User: How does this 94-residue minibinder sit on its target, a DUF5675 family protein from Vibrionaceae?

Target: MLELRRFANVPRQGMFGEIFWKGKSLGYTVEREWLDNKSNISCIPCGEYELVKHRGKYDSYALVGGTVSHYASSQHKRSCILIHTANIDLDVEGCIGVGAALGFVKGKWAVTNSRNTVQAVLNLIKKENIKTITIRDDTHAFKNQKCA

Starting binder: GVEAKRRLMKAILNLDLKKVKKLVREGKKKGWLTKEEIEAIAIMLIIAIKRQQEEKLLKLKKKLVKIFKELGVKEFFTEYHTDRVAKIKYYNLN

Predicted complex (target, then binder):
Amino acid sequence: MLELRRFANVPRQGMFGEIFWKGKSLGYTVEREWLDNKSNISCIPCGEYELVKHRGKYDSYALVGGTVSHYASSQHKRSCILIHTANIDLDVEGCIGVGAALGFVKGKWAVTNSRNTVQAVLNLIKKENIKTITIRDDTHAFKNQKCA
Amino acid sequence: GVEAKRRLMKAILNLDLKKVKKLVREGKKKGWLTKEEIEAIAIMLIIAIKRQQEEKLLKLKKKLVKIFKELGVKEFFTEYHTDRVAKIKYYNLN
């Protein structure tokens, strides 16, 4: 099971987590902080998402489910949420940034070695034919921003 | 500042708790750390400790497998069911 375990929601620094395959860590994540699932400024809700192959300017996998569609839709609040390269929260608008380690980049809390780590995750999803990712809330300080 | 936050992140990742305490106290006093950042640092330290413990356990399990292979044991169970709270899986080495 591919699982994103969010461990810290840090206002103005981002939502930080760790991504696991069958209990083994693949690296760390950075997303936007939780801001009520607002488009372009918030991370997406916790839950189970389908992984759909995304091809375009940036090839990856998109997360689909609940309020999130692959492409923009009048029936869904969020769209085009990808596994993506990023160092800091501002490098994404709802996508899931992945890196090998936690760090400090551009004056902000960050993940590092993102390009290689994202590629390894994408290769694993393809090799193992992984169909879903579960985003789990492990933040104890996230009482008022728990996933719906 | 920026350099103090960089040193703080390095101390967190190295589990240098004395330096983390000193830098957090300084950041709180001088205003370059927010309350939310301080709370997140506590969580990051807990995660780092858990990861270190998991790595140590894995190293010990690998040592045990190596030792018993050298002793001529062809099958070795690295995990057992020891109680109802923790399950220990067992593996056949061959």
């Amino acid at each position: 099971m591919l699982e994103l375990r969010r461990f810290a929601n840090v206002p103005r620094q981002g939502m930080f987590g760790e991504i696991f395959w069958k209990g083994k860590s693949l690296g760390y994540t950075v997303e936007r902080e939780w801001l009520d699932n607002k488009s372009n400024i918030s991370c997406i809700p916790c839950g189970e998402y389908e992984l759909v192959k995304h091809r375009g300017k940036y090839d990856s996998y998109a997360l689909v489910g609940g309020t999130v569609s692959h492409y923009a839709s009048s029936q869904h609040k969020r769209s085009c949420i990808l596994i993506h390269t990023a160092n800091i929260d501002l490098d994404v608008e709802g996508c899931i940034g992945v890196g090998a380690a936690l760090g400090f980049v551009k004056g902000k809390w960050a993940v590092t070695n993102s390009r290689n780590t994202v590629q390894a995750v994408l290769n694993l999803i393809k090799k193992e034919n992984i169909k879903t990712i579960t985003i789990r809330d492990d933040t104890h300080a996230f009482k008022n921003q728990k996933c719906a | 500042g920026v350099e103090a936050k960089r040193r703080l992140m390095k101390a967190i990742l190295n589990l240098d708790l004395k330096k983390v305490k000193k830098l957090v106290r300084e950041g709180k006093k001088k205003g370059w750390l927010t309350k939310e950042e301080i709370e997140a640092i506590a969580i990051m330290l807990i995660i780092a400790i858990k990861r270190q413990q998991e790595e140590k356990l894995l190293k010990l399990k690998k040592k045990l497998v190596k030792i018993f292979k050298e002793l001529g044991v062809k099958e070795f169970f690295t995990e057992y069911h020891t109680d109802r709270v923790a399950k220990i899986k067992y593996y056949n080495l061959n």

Advisor: It has no reliably predicted position on the target. All structures and binding effects here are computed, and none is an experimental measurement. Each trial is compared with the baseline, the best design so far.

User: What does changing binder Glu37 to Asp do?

Advisor: Glu37, in helix 3, has no assignable partners. The modelled interface deteriorates. Asp keeps the charge on a shorter side chain, so reach may matter.

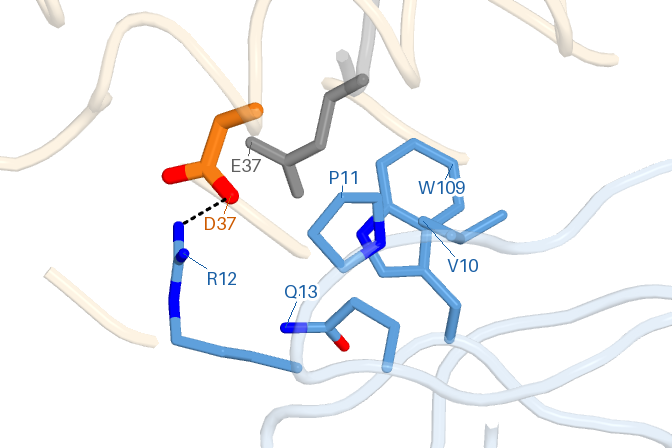
Glu37 to Asp, with the old side chain gray, the new one orange, and target residues including Gln13 and Trp109 blue. Here and below, any dashes link polar atoms that lie close in one sampled model; the text follows the consensus of the predictions, so the two can differ.

User: And binder Met9 to Glu?

Advisor: What Met9 touches from helix 1 is unknown. The modelled interface deteriorates, and placement stays uncertain. A charge may be unwelcome at this hydrophobic position.

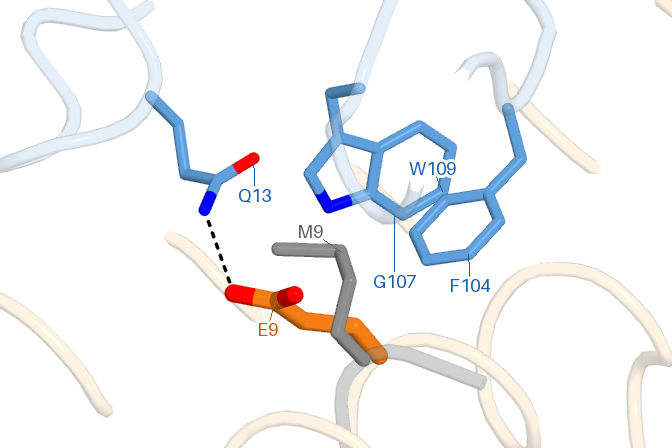
Met9 to Glu, with target Gln13, Phe104, Gly107 and Trp109.

User: What about binder Glu37 to Lys?

Advisor: Glu37 still has no defined contacts, and reversing its charge makes the modelled interface deteriorate. Taken with Asp, this suggests that both length and negative charge count, though no dependable structure shows why.

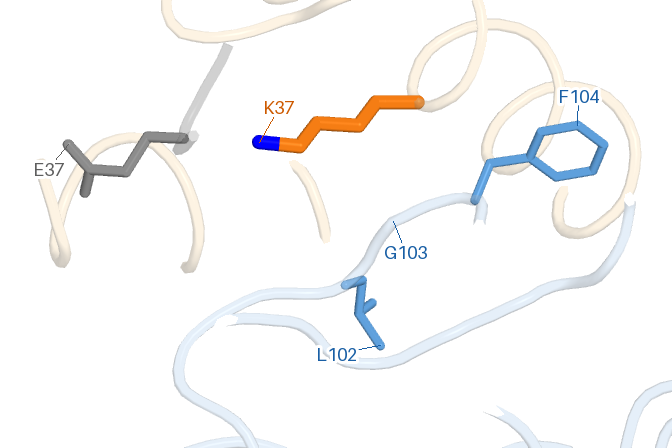
Glu37 to Lys, with target Leu102, Gly103 and Phe104.

User: How does binder Ile47 to Ala fare?

Advisor: Ile47 lies in helix 3, its partners unresolved. The modelled interface deteriorates, perhaps because Ala offers much less hydrophobic surface for packing.

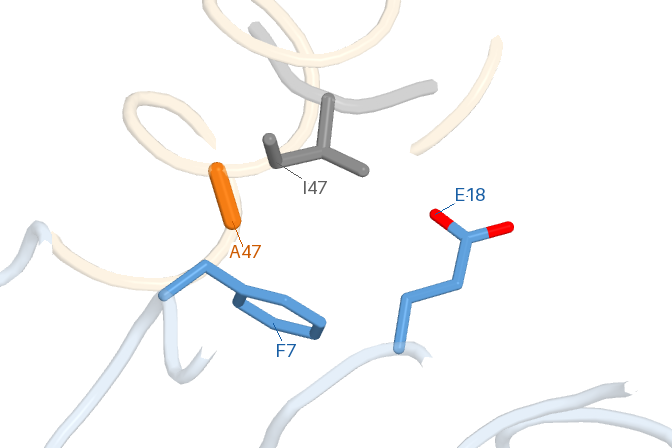
Ile47 to Ala, with target Phe7 and Glu18.

User: And binder Arg51 to Leu?

Advisor: Arg51, further along helix 3, cannot be placed against the target either. With Leu, the modelled interface deteriorates. Losing arginine's charge or hydrogen bonding is a possible cause.

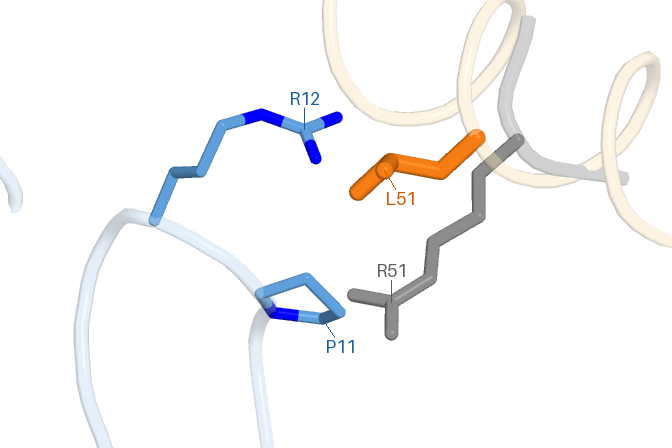
Arg51 to Leu, with target Pro11 and Arg12.

User: What happens with binder Ile47 to Glu?

Advisor: Ile47's contacts remain undefined, and the modelled interface deteriorates. As both Ala and Glu fall short, the position probably prefers a sizeable hydrophobic side chain.

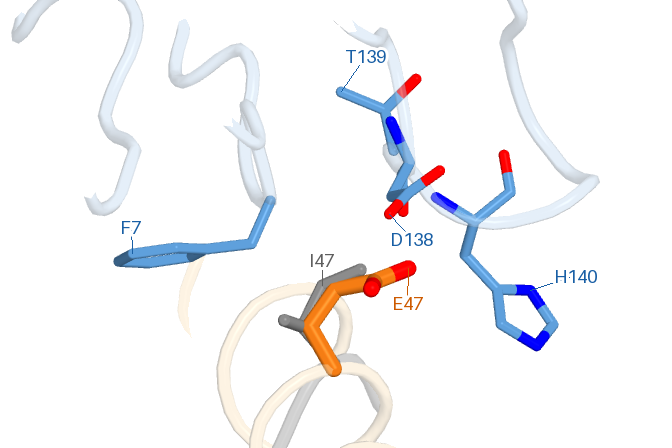
Ile47 to Glu, with target Phe7, Asp138, Thr139 and His140.

User: And binder Val2 to Leu?

Advisor: Val2, early in helix 1, has no established partner. The modelled interface is essentially unchanged, so Val stays. The position seems to tolerate an extra carbon.

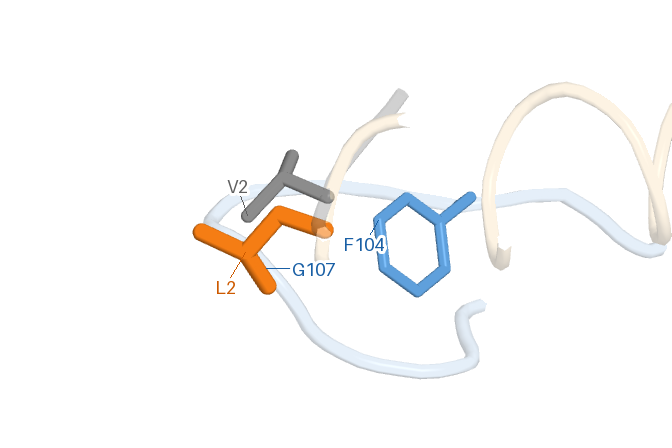
Val2 to Leu, with target Phe104 and Gly107.

User: What about binder Phe76 to Lys?

Advisor: Phe76 sits in helix 5, with no contacts that can be trusted. The modelled interface improves, and Lys76 joins the baseline. The binder now has a defined placement, yet Lys76 makes no consistent contact with the target. A polar side chain may simply suit this spot better than an aromatic ring.

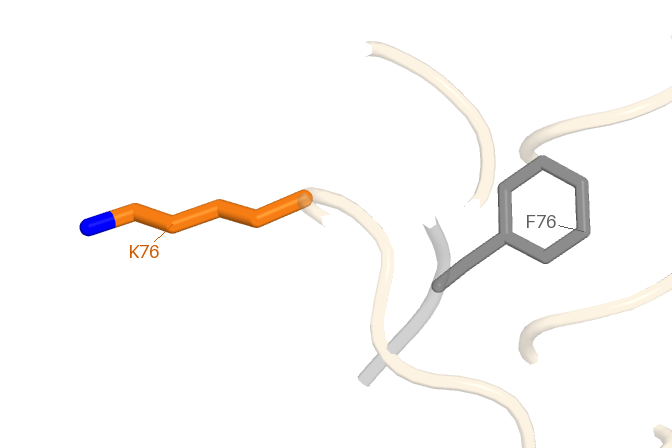
Phe76 to Lys, with no target residue near enough to draw.

User: How does binder Glu54 to Pro turn out?

Advisor: Glu54, in helix 4, has no lasting contact with the target. The modelled interface improves greatly, and the replacement is carried forward. Pro54 has no regular partner either, but elsewhere binder Lys5 now rests against target Trp109, binder Glu37 meets target Gln13, and binder Tyr80 hydrogen-bonds to target Asp138. Binder Leu13 leaves target Leu102. Proline restricts the backbone, so it may act indirectly by settling the arrangement of the helices.

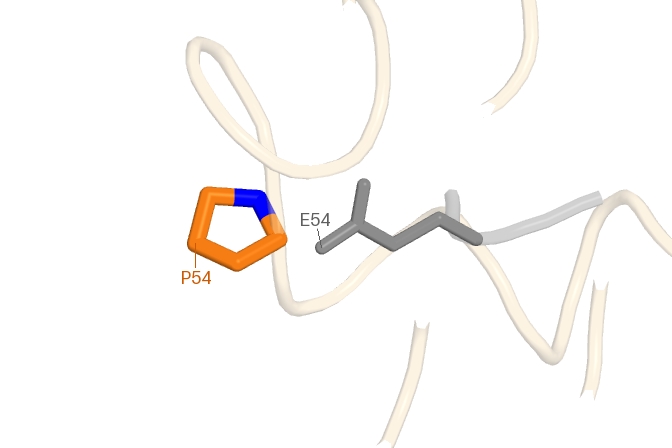
Glu54 to Pro, with no target residue within drawing range.

User: And binder Ile47 to Leu?

Advisor: In this baseline, Ile47 lies against target Phe7, Tyr28 and Leu102. The modelled interface holds steady, and Ile stays. Leu keeps the two aromatic partners, while binder Tyr80 shifts its packing from target Asp138 to His140. This fits a need for hydrophobic bulk, with some freedom of shape.

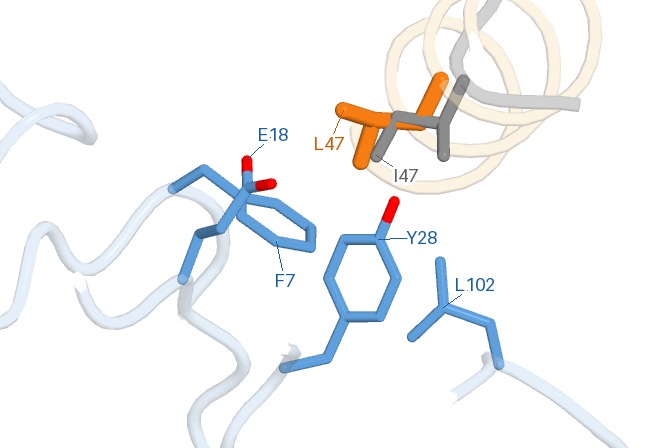
Ile47 to Leu, with target Phe7, Glu18, Tyr28 and Leu102.

User: What does binder Tyr90 to Ile do?

Advisor: Tyr90, in a loop, leans on target Ser25. The modelled interface is about the same, so the baseline stands. Ile only grazes target Lys24 and Ser25, but binder Arg51 gains a salt bridge to target Glu18 and a hydrogen bond to target Ser25, which may compensate.

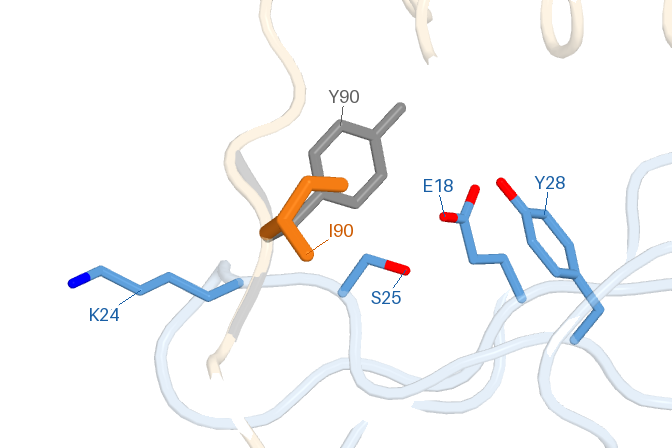
Tyr90 to Ile, with target Glu18, Lys24, Ser25 and Tyr28.

User: And binder Lys76 to Val?

Advisor: Lys76 now just brushes target Phe142. The modelled interface deteriorates sharply. Val finds no stable partner, and the binder shifts: its Met9 and Leu13 meet target Leu102 and its Met44 meets target Phe7, while its Lys5, Glu36 and Glu37 lose target Trp109, Val10 and Gln13, respectively. Since Phe and Val both trail Lys, this site probably favors a flexible, charged side chain over a hydrophobic one.

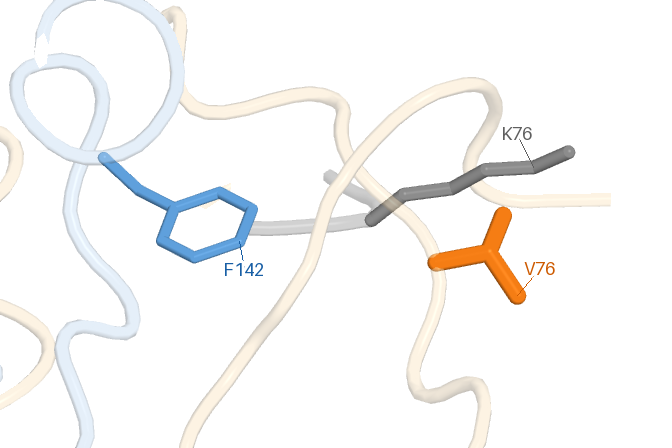
Lys76 to Val, with target Phe142.

User: What about binder Arg84 to Tyr?

Advisor: Arg84, in helix 5, forms a salt bridge with target Asp138. The replacement leaves the modelled interface roughly level and is not kept. Tyr lies against target Arg5 and hydrogen-bonds to target Arg136, and binder His81 gains a hydrogen bond to target Arg5. These gains may offset losing the salt bridge and the contacts of binder Glu36 and Glu37 with target Val10 and Gln13.

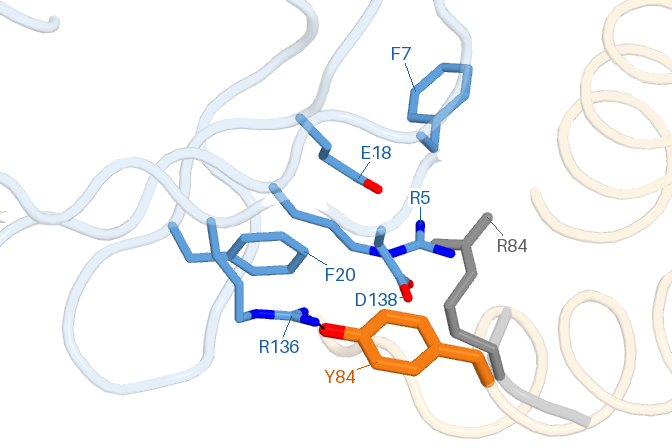
Arg84 to Tyr, with target residues including Arg5, Arg136 and Asp138.

User: How does binder Ile88 to Thr fare?

Advisor: Ile88, a loop residue, rests on target Phe20. There is no real change in the modelled interface, and Ile stays. Thr only skims target Glu18, Phe20 and Ser25, so close packing here seems dispensable.

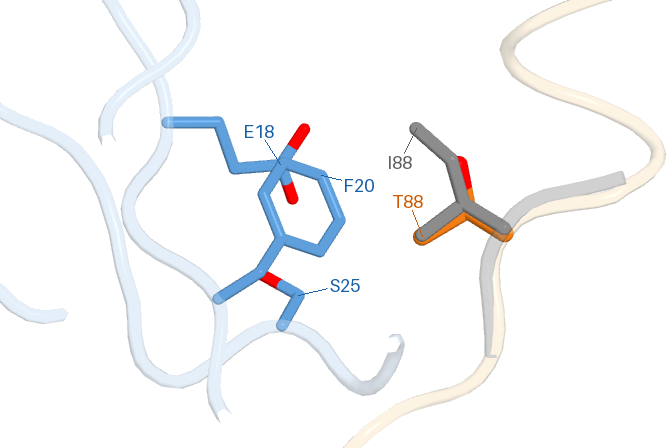
Ile88 to Thr, with target Glu18, Phe20 and Ser25.

User: And binder Ile88 to Tyr?

Advisor: Ile88 again starts against target Phe20. The modelled interface deteriorates severely, although Tyr contacts target Glu18 and Phe20. Binder Met44 trades target Trp109 for Phe7 and Phe16, binder Leu13 gains target Leu102, and binder Glu36 and Glu37 lose target Val10 and Gln13. Given that the smaller Thr is tolerated, the bulky ring may disturb the wider fit.

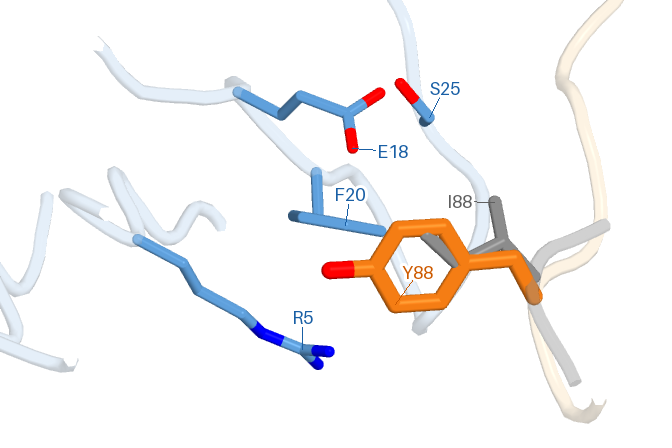
Ile88 to Tyr, with target Arg5, Glu18, Phe20 and Ser25.

User: What happens with binder Ala40 to Leu?

Advisor: Ala40, in helix 3, scarcely reaches target Ala8 and Val10. The modelled interface improves, and Leu40 enters the baseline. It nestles against target Val10, Phe16 and Trp109, probably filling hydrophobic space that Ala leaves open. Binder Tyr80 also gains target Gln145, while binder Ile47 loses target Phe7 and binder Arg51 loses a hydrogen bond to target Tyr28.

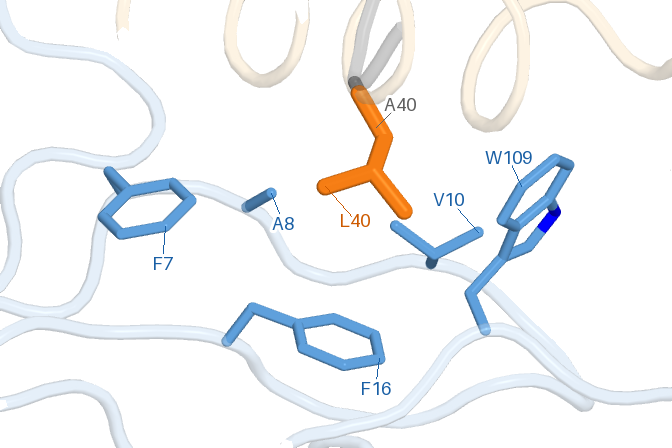
Ala40 to Leu, with target residues including Val10, Phe16 and Trp109.

User: Which design is best overall, and what does this target want?

Advisor: The best combines Phe76 to Lys, Glu54 to Pro and Ala40 to Leu. Its modelled interface improves greatly on the start and is confidently predicted.

Final binder: GVEAKRRLMKAILNLDLKKVKKLVREGKKKGWLTKEEIELIAIMLIIAIKRQQPEKLLKLKKKLVKIFKELGVKEKFTEYHTDRVAKIKYYNLN

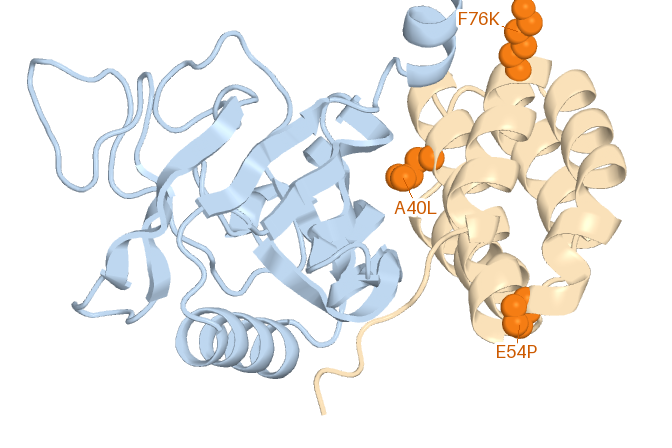
The final complex, with the target pale blue, the binder pale orange and the side chains that differ from the start as orange spheres.

The predictions favor hydrophobic side chains against the target's strands. Binder Met9, Leu40 and Met44 gather around target Trp109, while binder Ile43 and Ile47 cover target Phe7 and Tyr28. Binder aromatics extend the interface, with Phe77 and Tyr80 on target Phe142, and Tyr91 on target Trp21 and Leu26. Hydrogen bonds link binder Glu37 to target Trp109, binder Tyr80 to target Asp138, and the backbone of binder Lys89 and Tyr91 to that of target Ser25.

In the binder, the predictions favor Leu at 40, Ile or Leu at 47, Glu at 37 and Arg at 51, plus Pro at 54 and Lys at 76, which help despite little or no direct contact. They disfavor Glu at 9, Asp or Lys at 37, Ala or Glu at 47, Leu at 51, hydrophobic side chains at 76 and a bulky ring at 88.